User: My target is an acyl carrier protein from Chloroflexota, and my binder is an antibody Fv.

Target sequence: MSTLDELKKILARVSRHSEQDIAPETALKDLKIDSLHWVQIIVAVESTFDIEIDIDRMREFVTVGDFLNHIDELVGALDDT

Starting design: VH: EVQLVQSGAEVKKPGESLKISCKGSGYNFRVYSIGWVRQMPGKGLEWMGIIYPVDSVIRYSPSFQGQVTISADKSITTAYLQWSSLKASDTAMYYCARLLLSRGKMYWGQGTLVTVSS VL: DIVMTQTPLSSPVTLGQPASISCRSSQSLLSFLGKYELSWLQQRPGQPPRLLIYDASNRASGVPDRFSGSGAGTDFTLKISRVEAEDVGVYYCMQHVQSPYTFGGGTKVEIK

Predicted complex (target, then binder):
């Protein structure tokens, strides 16, 4: 399953959107995610991809694609061991 | 185990250059940020800046912008703090730190004492 | 820059008695995660700082329960319920809600 597919599954579970309605161009604010759901999303992403997310970097994300690109950078960094 | 090991103490004269190091181990160095903190003798802690090795973004505190250079070498898992021309007022203890506060963790190097005197 | 004001500067305490340290920020420390991004650090003599409290009120691993943090918005407090000899050192509050991160001026806890 791709990084995008896993991220869409996590976001859909929390936001009550269908996975098929979530695309890289989807604005994160349009998913109507509150602060509690953000904590759940961060925990799920970190567990799913075995990464650690810096919340300071997340403040700059506008779209699902921004989040995806950051996850891909971190996953790629793990492979550079 | 996560470790941050800093280079040894330095005694320098005003005007000399210096580059001190912080080597990370026990974690993926490229994934996590490294911050630098100054503590002047008998004084409190001052945040100097931070580097994100994954994409080499650097953020300086305004009072340190243009005064030091923060960098990293991912291939040897090492972050650096560098002066082109030291001043006596640069005499301080310098710490590197990895902040993981979302998970209630913080890791510190042992410190590098820099003494600048004529 | 967020200014962190810490009081008192020095807190001499009789062994077994409580200590209370205040930290005030120039603006709210609430993040988009609904948490206050305020940490308390301890620096024992001759040592690097260590984390005591994160998110204003959560104890870090291995920190005794005599340490507690509280507060919201711009006003935060660290309490040591019964000061022990090993608690001697300087305590700092630190915010990481926005760059640049900033520290309070420190509070020296000492046994009188």
């Amino acid at each position: 399953m791709s990084t995008l597919d896993e991220l869409k599954k996590i976001l859909a579970r929390v936001s009550r959107h269908s996975e098929q309605d979530i695309a890289p161009e989807t604005a994160l604010k349009d998913l109507k995610i509150d602060s509690l759901h953000w904590v759940q999303i961060i925990v799920a992403v970190e567990s799913t991809f075995d990464i650690e997310i810096d919340i300071d970097r997340m403040r700059e994300f506008v779209t699902v694609g921004d989040f995806l690109n950051h996850i891909d950078e971190l996953v790629g960094a793990l492979d550079d061991t | 185990e996560v470790q941050l090991v800093q280079s040894g103490a330095e005694v320098k004269k005003p005007g000399e250059s210096l580059k001190i190091s912080c080597k990370g181990s026990g974690y993926n160095f490229r994934v996590y940020s490294i911050g630098w903190v100054r503590q002047m003798p008998g004084k409190g802690l001052e945040w100097m800046g931070i580097i994100y090795p994954v994409d080499s973004v650097i953020r300086y505190s305004p009072s340190f912008q243009g005064q030091v250079t923060i960098s990293a070498d991912k291939s040897i898992t090492t972050a650096y703090l560098q002066w082109s021309s030291l001043k006596a007022s640069d005499t301080a203890m310098y710490y590197c730190a990895r902040l993981l506060l979302s998970r209630g963790k913080m890791y510190w190097g042992q410190g590098t004492l820099v003494t600048v005197s004529s | 820059d967020i200014v962190m004001t810490q009081t008192p500067l020095s807190s001499p305490v009789t062994l077994g008695q409580p200590a209370s340290i205040s930290c005030r920020s120039s603006q709210s420390l609430l993040s988009f995660l609904g948490k206050y991004e305020l940490s308390w650090l301890q620096q024992r003599p001759g040592q690097p700082p260590r984390l005591l409290i994160y998110d204003a009120s959560n104890r870090a691993s291995g920190v005794p329960d005599r340490f507690s943090g509280s507060g919201a918005g711009t006003d935060f407090t660290l309490k040591i319920s019964r000061v022990e000899a090993e608690d001697v050192g300087v305590y700092y509050c630190m915010q990481h809600v926005q760059s640049p991160y900033t520290f309070g001026g420190g509070t020296k806890v000492e046994i009188k």

How does this design sit on the target?

Model: Every structure and effect here is predicted, with no binding measurements behind it. Numbering runs sequentially along each chain, with HC marking the binder's heavy chain and LC its light chain.

LC Phe32 and Leu33 lie against a largely hydrophobic patch around target Trp38, while HC Val31 rests on target Leu74. Much of the rest is polar. HC Tyr32 hydrogen-bonds to target Glu52, and HC Arg30, Asp55 and Arg59 form salt bridges with target Asp80, Arg57 and Glu60, respectively.

User: LC Leu33 touches target Trp38, Ile42 and Ile55. Does changing leucine 33 to valine improve affinity?

Model: Yes, predicted affinity improves, and this mutant becomes the current lead. Valine keeps only the Ile55 contact, and LC Glu37 now sits near the like-charged target Asp56. Neither change explains the gain, though a compact, beta-branched side chain may fit this loop better.

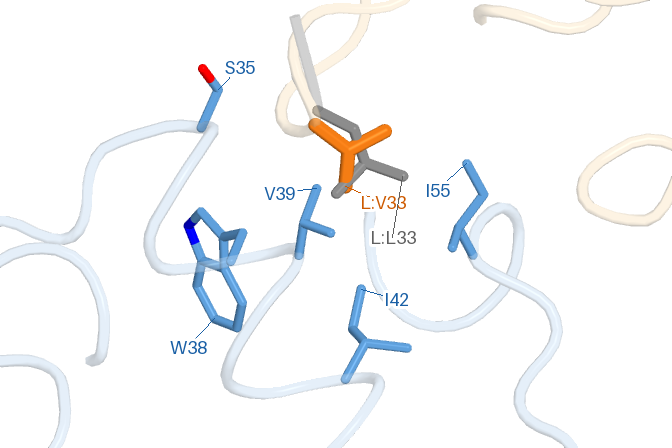
LC leucine 33 to valine, with the old side chain in gray, the new one in orange, and target residues including Trp38, Ile42 and Ile55 in blue. Each close-up shows one of several predicted models, with close polar atoms joined by dashes; the discussion ignores those that don't recur across predictions.

User: HC Arg103 forms salt bridges with target Glu46 and Glu52. Is arginine 103 to lysine predicted to improve on the current lead?

Model: Yes, it is an improvement, and the edit is carried forward. Lysine pairs with Glu46 alone, while target Glu52 gains a salt bridge with HC Lys105 and contact with HC Leu100. The smaller charged group may leave Glu52 more available to these neighbours.

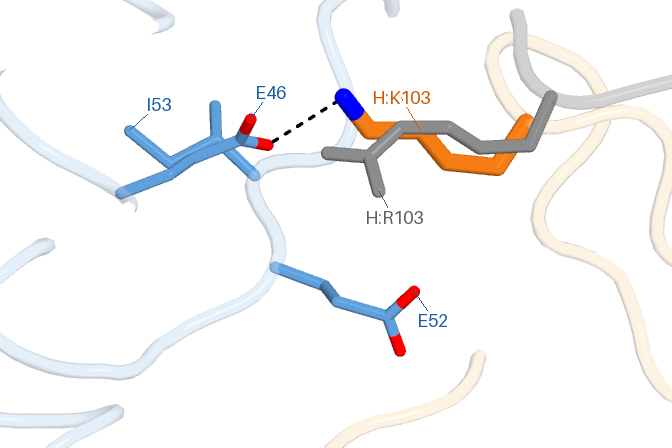
HC arginine 103 to lysine, beside target Glu46, Glu52 and Ile53.

User: HC Leu100 rests against target Glu52 and Asp54. Is the leucine 100 to arginine mutant going to bind worse?

Model: No, it is expected to bind about equally, so the current lead stands. Arginine keeps both contacts and adds a salt bridge to Glu52, but HC Lys105 loses its own, amid other packing shifts. One charge pair probably just replaces another.

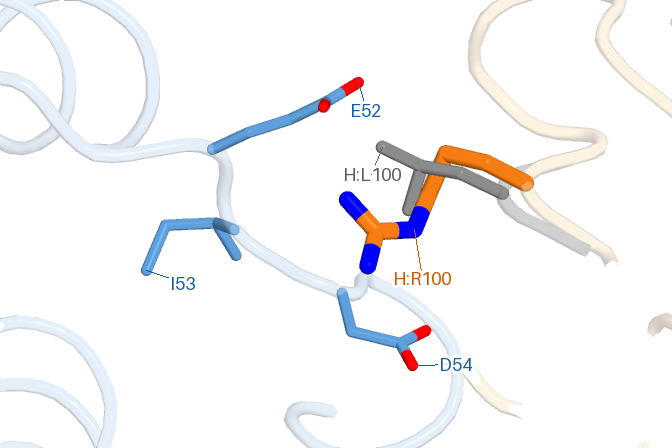
HC leucine 100 to arginine, beside target Glu52, Ile53 and Asp54.

User: LC His96 hydrogen-bonds to target Asp56 and has a backbone hydrogen bond with target Arg59. Summarise the binding consequence of histidine 96 to phenylalanine.

Model: Predicted binding is greatly reduced, so histidine stays. Phenylalanine only grazes those residues, and HC Leu100 and Arg30 lose packing too. The new ring cannot hydrogen-bond, which likely removes an anchor that helps seat both chains.

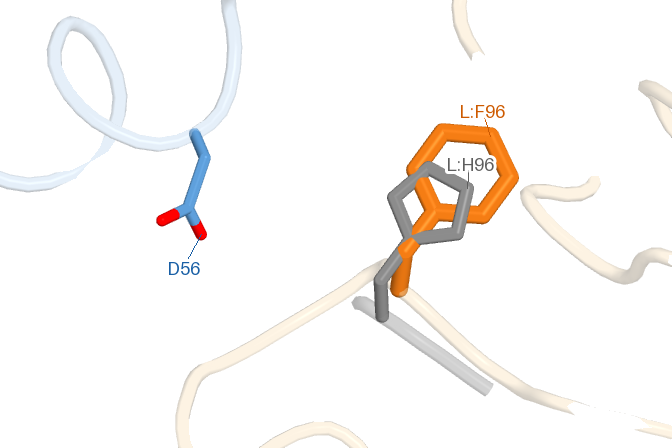
LC histidine 96 to phenylalanine, beside target Asp56.

User: LC Phe32 nestles among target Trp38, Ile55, Met58 and Arg59. Could you tell me whether phenylalanine 32 to valine improves affinity?

Model: No, computed affinity drops sharply, and the edit is set aside. Valine cannot be placed with confidence, so any explanation is tentative. It is plausibly too short to span the patch that the ring covers.

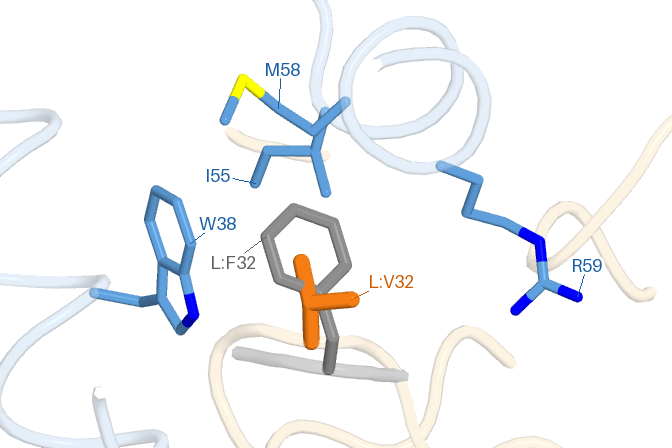
LC phenylalanine 32 to valine, with target Trp38, Ile55, Met58 and Arg59.

User: LC Ser99 just brushes target Arg59. Is serine 99 to glutamate predicted to be an improvement on the current lead?

Model: Yes, an improvement, and this mutant takes over as the current lead. Glutamate lies near target Glu60, which should repel it, while LC His96 gains packing against target Asp56 and HC Arg30 loses some against target Asp80. These contacts give no clear explanation, although longer-range attraction to target Arg59 may contribute.

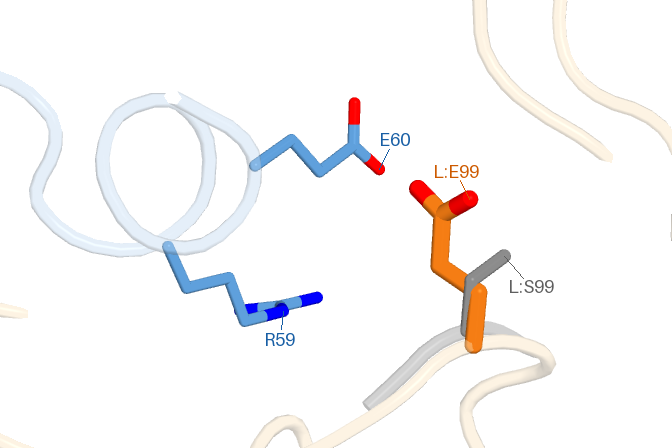
LC serine 99 to glutamate, near target Arg59 and Glu60.

User: HC Val54 contacts target Glu73 and Leu74. Will the valine 54 to histidine mutant bind worse?

Model: Yes, it is modelled to bind worse, so valine stays. Histidine touches and hydrogen-bonds to Glu73 but gives up Leu74, and HC Val31 loses target Leu78. The polar bond apparently fails to repay the lost hydrophobic packing.

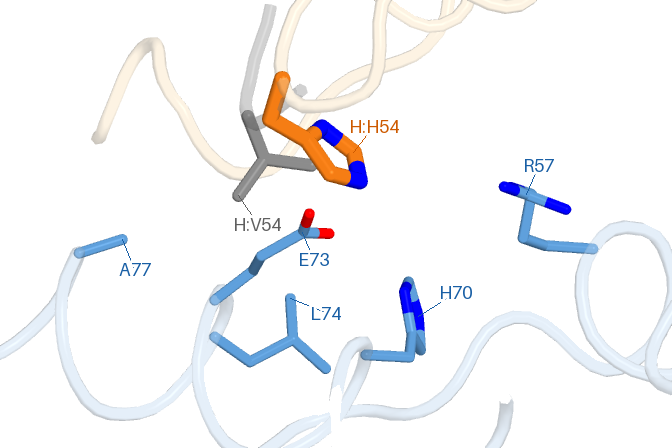
HC valine 54 to histidine, with target residues including His70, Glu73 and Leu74.

User: HC Lys103 pairs with target Glu46. Summarise the effect on binding of reverting lysine 103 to arginine.

Model: Predicted binding is reduced, and lysine is kept. Arginine again bridges both Glu46 and Glu52 of the target and lies against the latter. Those added contacts do not explain the loss, but both directions of this swap favor lysine, perhaps because the bulkier guanidinium group fits less comfortably.

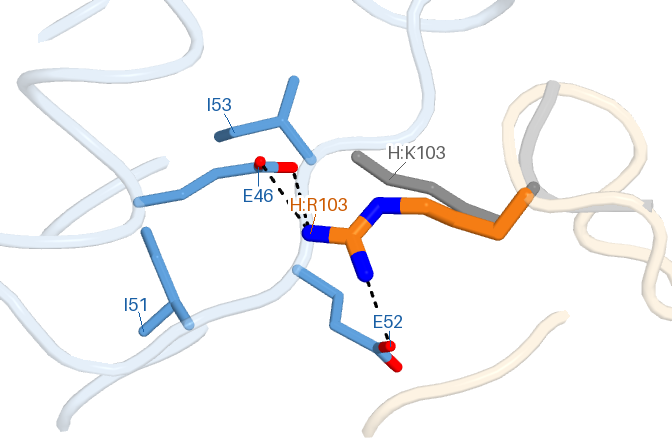
HC lysine 103 to arginine, with target Glu46, Ile51, Glu52 and Ile53.

User: LC Glu99 sits close to target Glu60. Does glutamate 99 to aspartate improve affinity?

Model: No, predicted affinity is about steady, and glutamate remains. Aspartate makes a salt bridge with target Arg59. Since the two acids fare alike, negative charge may matter more here than a particular pairing.

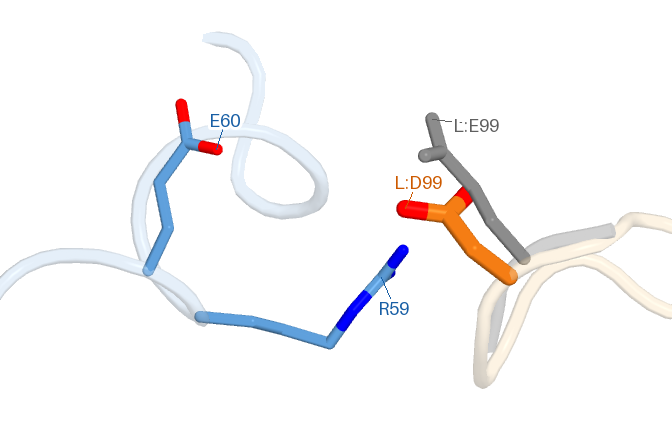
LC glutamate 99 to aspartate, near target Arg59 and Glu60.

User: LC Phe32 covers target Trp38, Ile55, Met58 and Arg59. Is phenylalanine 32 to glutamate predicted to improve on the current lead?

Model: No, it is a large step backward and is not kept. Glutamate makes only glancing contact with target Ser35 and Trp38, and LC Glu99 no longer lies near target Glu60. A carboxylate is costly to strip of water and probably suits this greasy patch poorly.

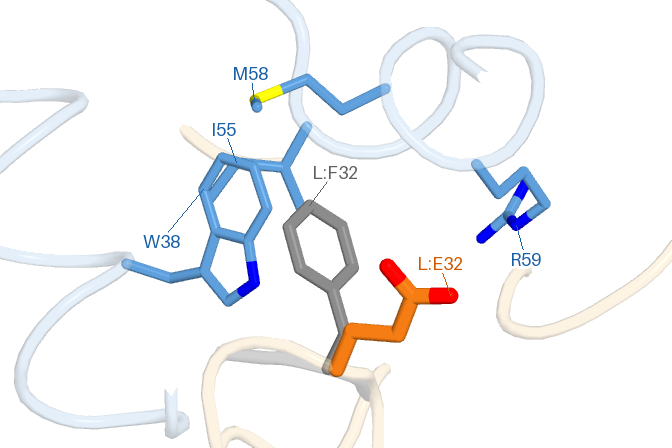
LC phenylalanine 32 to glutamate, with target Trp38, Ile55, Met58 and Arg59.

User: HC Tyr32 hydrogen-bonds to target Glu52. Is the tyrosine 32 to histidine mutant going to bind worse?

Model: Yes, it is expected to bind worse, so tyrosine stays. Histidine hardly reaches Glu52. Target Ala77 also loses its backbone hydrogen bond with HC Asn28 and its contact with HC Arg30, suggesting that the longer tyrosine helps position the whole loop.

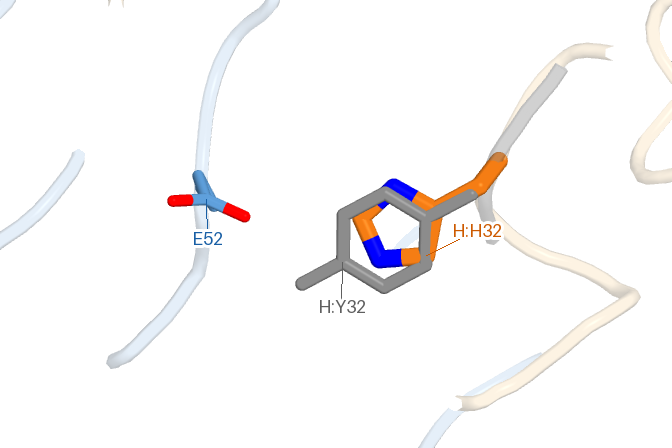
HC tyrosine 32 to histidine, beside target Glu52.

User: Starting again from HC Tyr32 and its bond to target Glu52, summarise the binding consequence of tyrosine 32 to asparagine.

Model: Modelled binding is reduced, leaving the current lead unchanged. Asparagine finds no lasting contact with the target, the same Ala77 contacts disappear, and HC Val54 loses target Leu74. Being polar seems insufficient without tyrosine's reach.

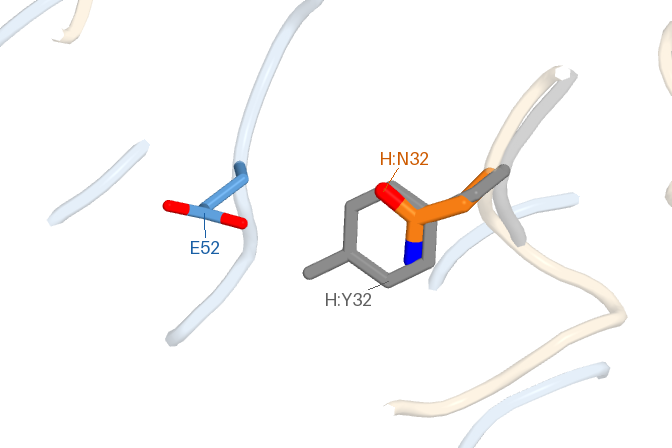
HC tyrosine 32 to asparagine, beside target Glu52.

User: With the LC Phe32 ring against target Trp38, Ile55, Met58 and Arg59, does phenylalanine 32 to isoleucine improve affinity?

Model: No, predicted affinity drops steeply, and phenylalanine is retained. Isoleucine holds only Trp38, although LC Val33 picks up target Val39. Together with the valine and glutamate mutants, this suggests that the patch needs a broad aromatic face as well as hydrophobicity.

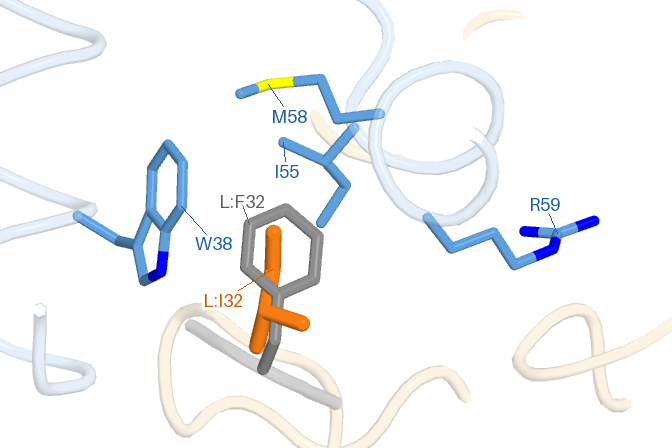
LC phenylalanine 32 to isoleucine, with target Trp38, Ile55, Met58 and Arg59.

User: HC Val31 leans on target Leu74 and Leu78. Is valine 31 to phenylalanine predicted to be an improvement?

Model: No, it is a step backward, so valine remains. The ring keeps both leucines and adds target Ala77, but HC Val54 loses target Leu74. The extra bulk may displace a useful neighbour.

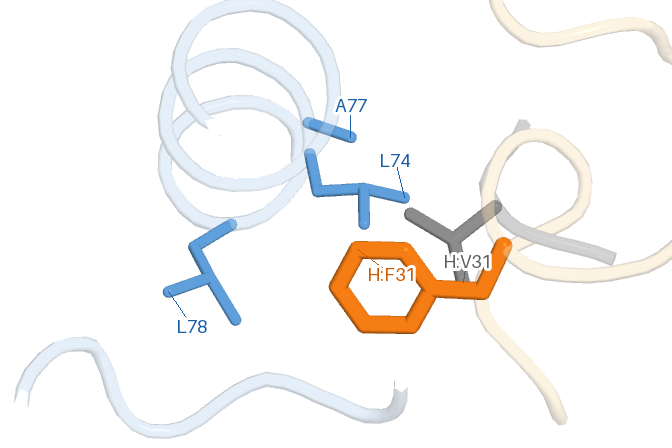
HC valine 31 to phenylalanine, with target Leu74, Ala77 and Leu78.

User: LC Val33 touches target Ile55. Will the valine 33 to isoleucine mutant bind worse?

Model: No, it is computed to bind about equally, and the current lead stands. Isoleucine likewise touches only Ile55. It matches leucine in size yet fares like valine, so beta-branching may count for more than size here.

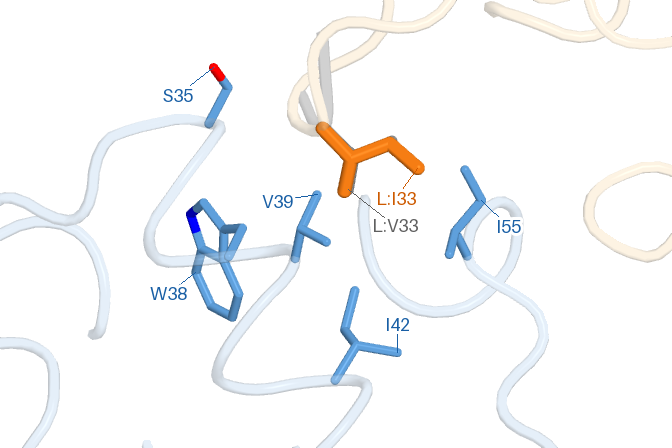
LC valine 33 to isoleucine, with target residues including Trp38, Ile42 and Ile55.

User: Which design comes out best overall?

Model: The best combines LC leucine 33 to valine, HC arginine 103 to lysine and LC serine 99 to glutamate. It is predicted to bind far better than the starting design, with moderate confidence in the modelled interface.

Final design: VH: EVQLVQSGAEVKKPGESLKISCKGSGYNFRVYSIGWVRQMPGKGLEWMGIIYPVDSVIRYSPSFQGQVTISADKSITTAYLQWSSLKASDTAMYYCARLLLSKGKMYWGQGTLVTVSS VL: DIVMTQTPLSSPVTLGQPASISCRSSQSLLSFVGKYELSWLQQRPGQPPRLLIYDASNRASGVPDRFSGSGAGTDFTLKISRVEAEDVGVYYCMQHVQEPYTFGGGTKVEIK

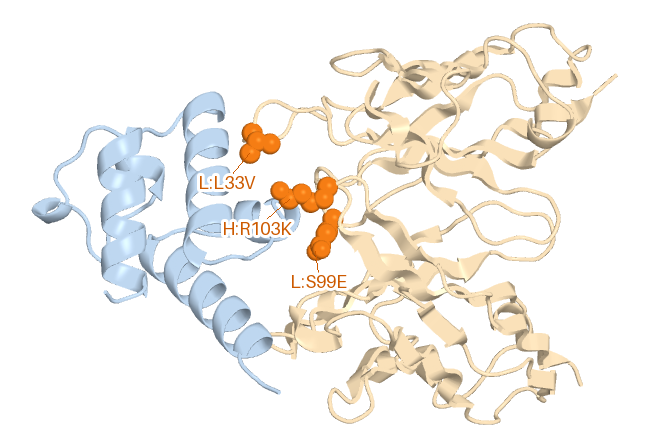
The whole final complex, with the target in pale blue, the binder in pale orange, and side chains that differ from the start as orange spheres.

User: What does this target want from a binder?

Model: The predictions favor two anchors above all: aromatic LC Phe32 on the patch around target Trp38, and hydrogen-bonding LC His96 at target Asp56. HC Tyr32 supports them with a long polar reach to target Glu52.

Around these, they favor compact hydrophobic side chains, with valine at HC 31 and 54 against the target's Leu74 helix and valine or isoleucine at LC 33. For charge, they prefer lysine over arginine at HC 103, facing target Glu46, and either acid at LC 99, near target Arg59.

They disfavor aliphatic or acidic replacements at LC 32, a nonpolar ring at LC 96, shorter side chains at HC 32, and rings at HC 31 or 54. An added salt bridge or hydrogen bond brings no assured gain, especially when a neighbouring residue loses a contact in return.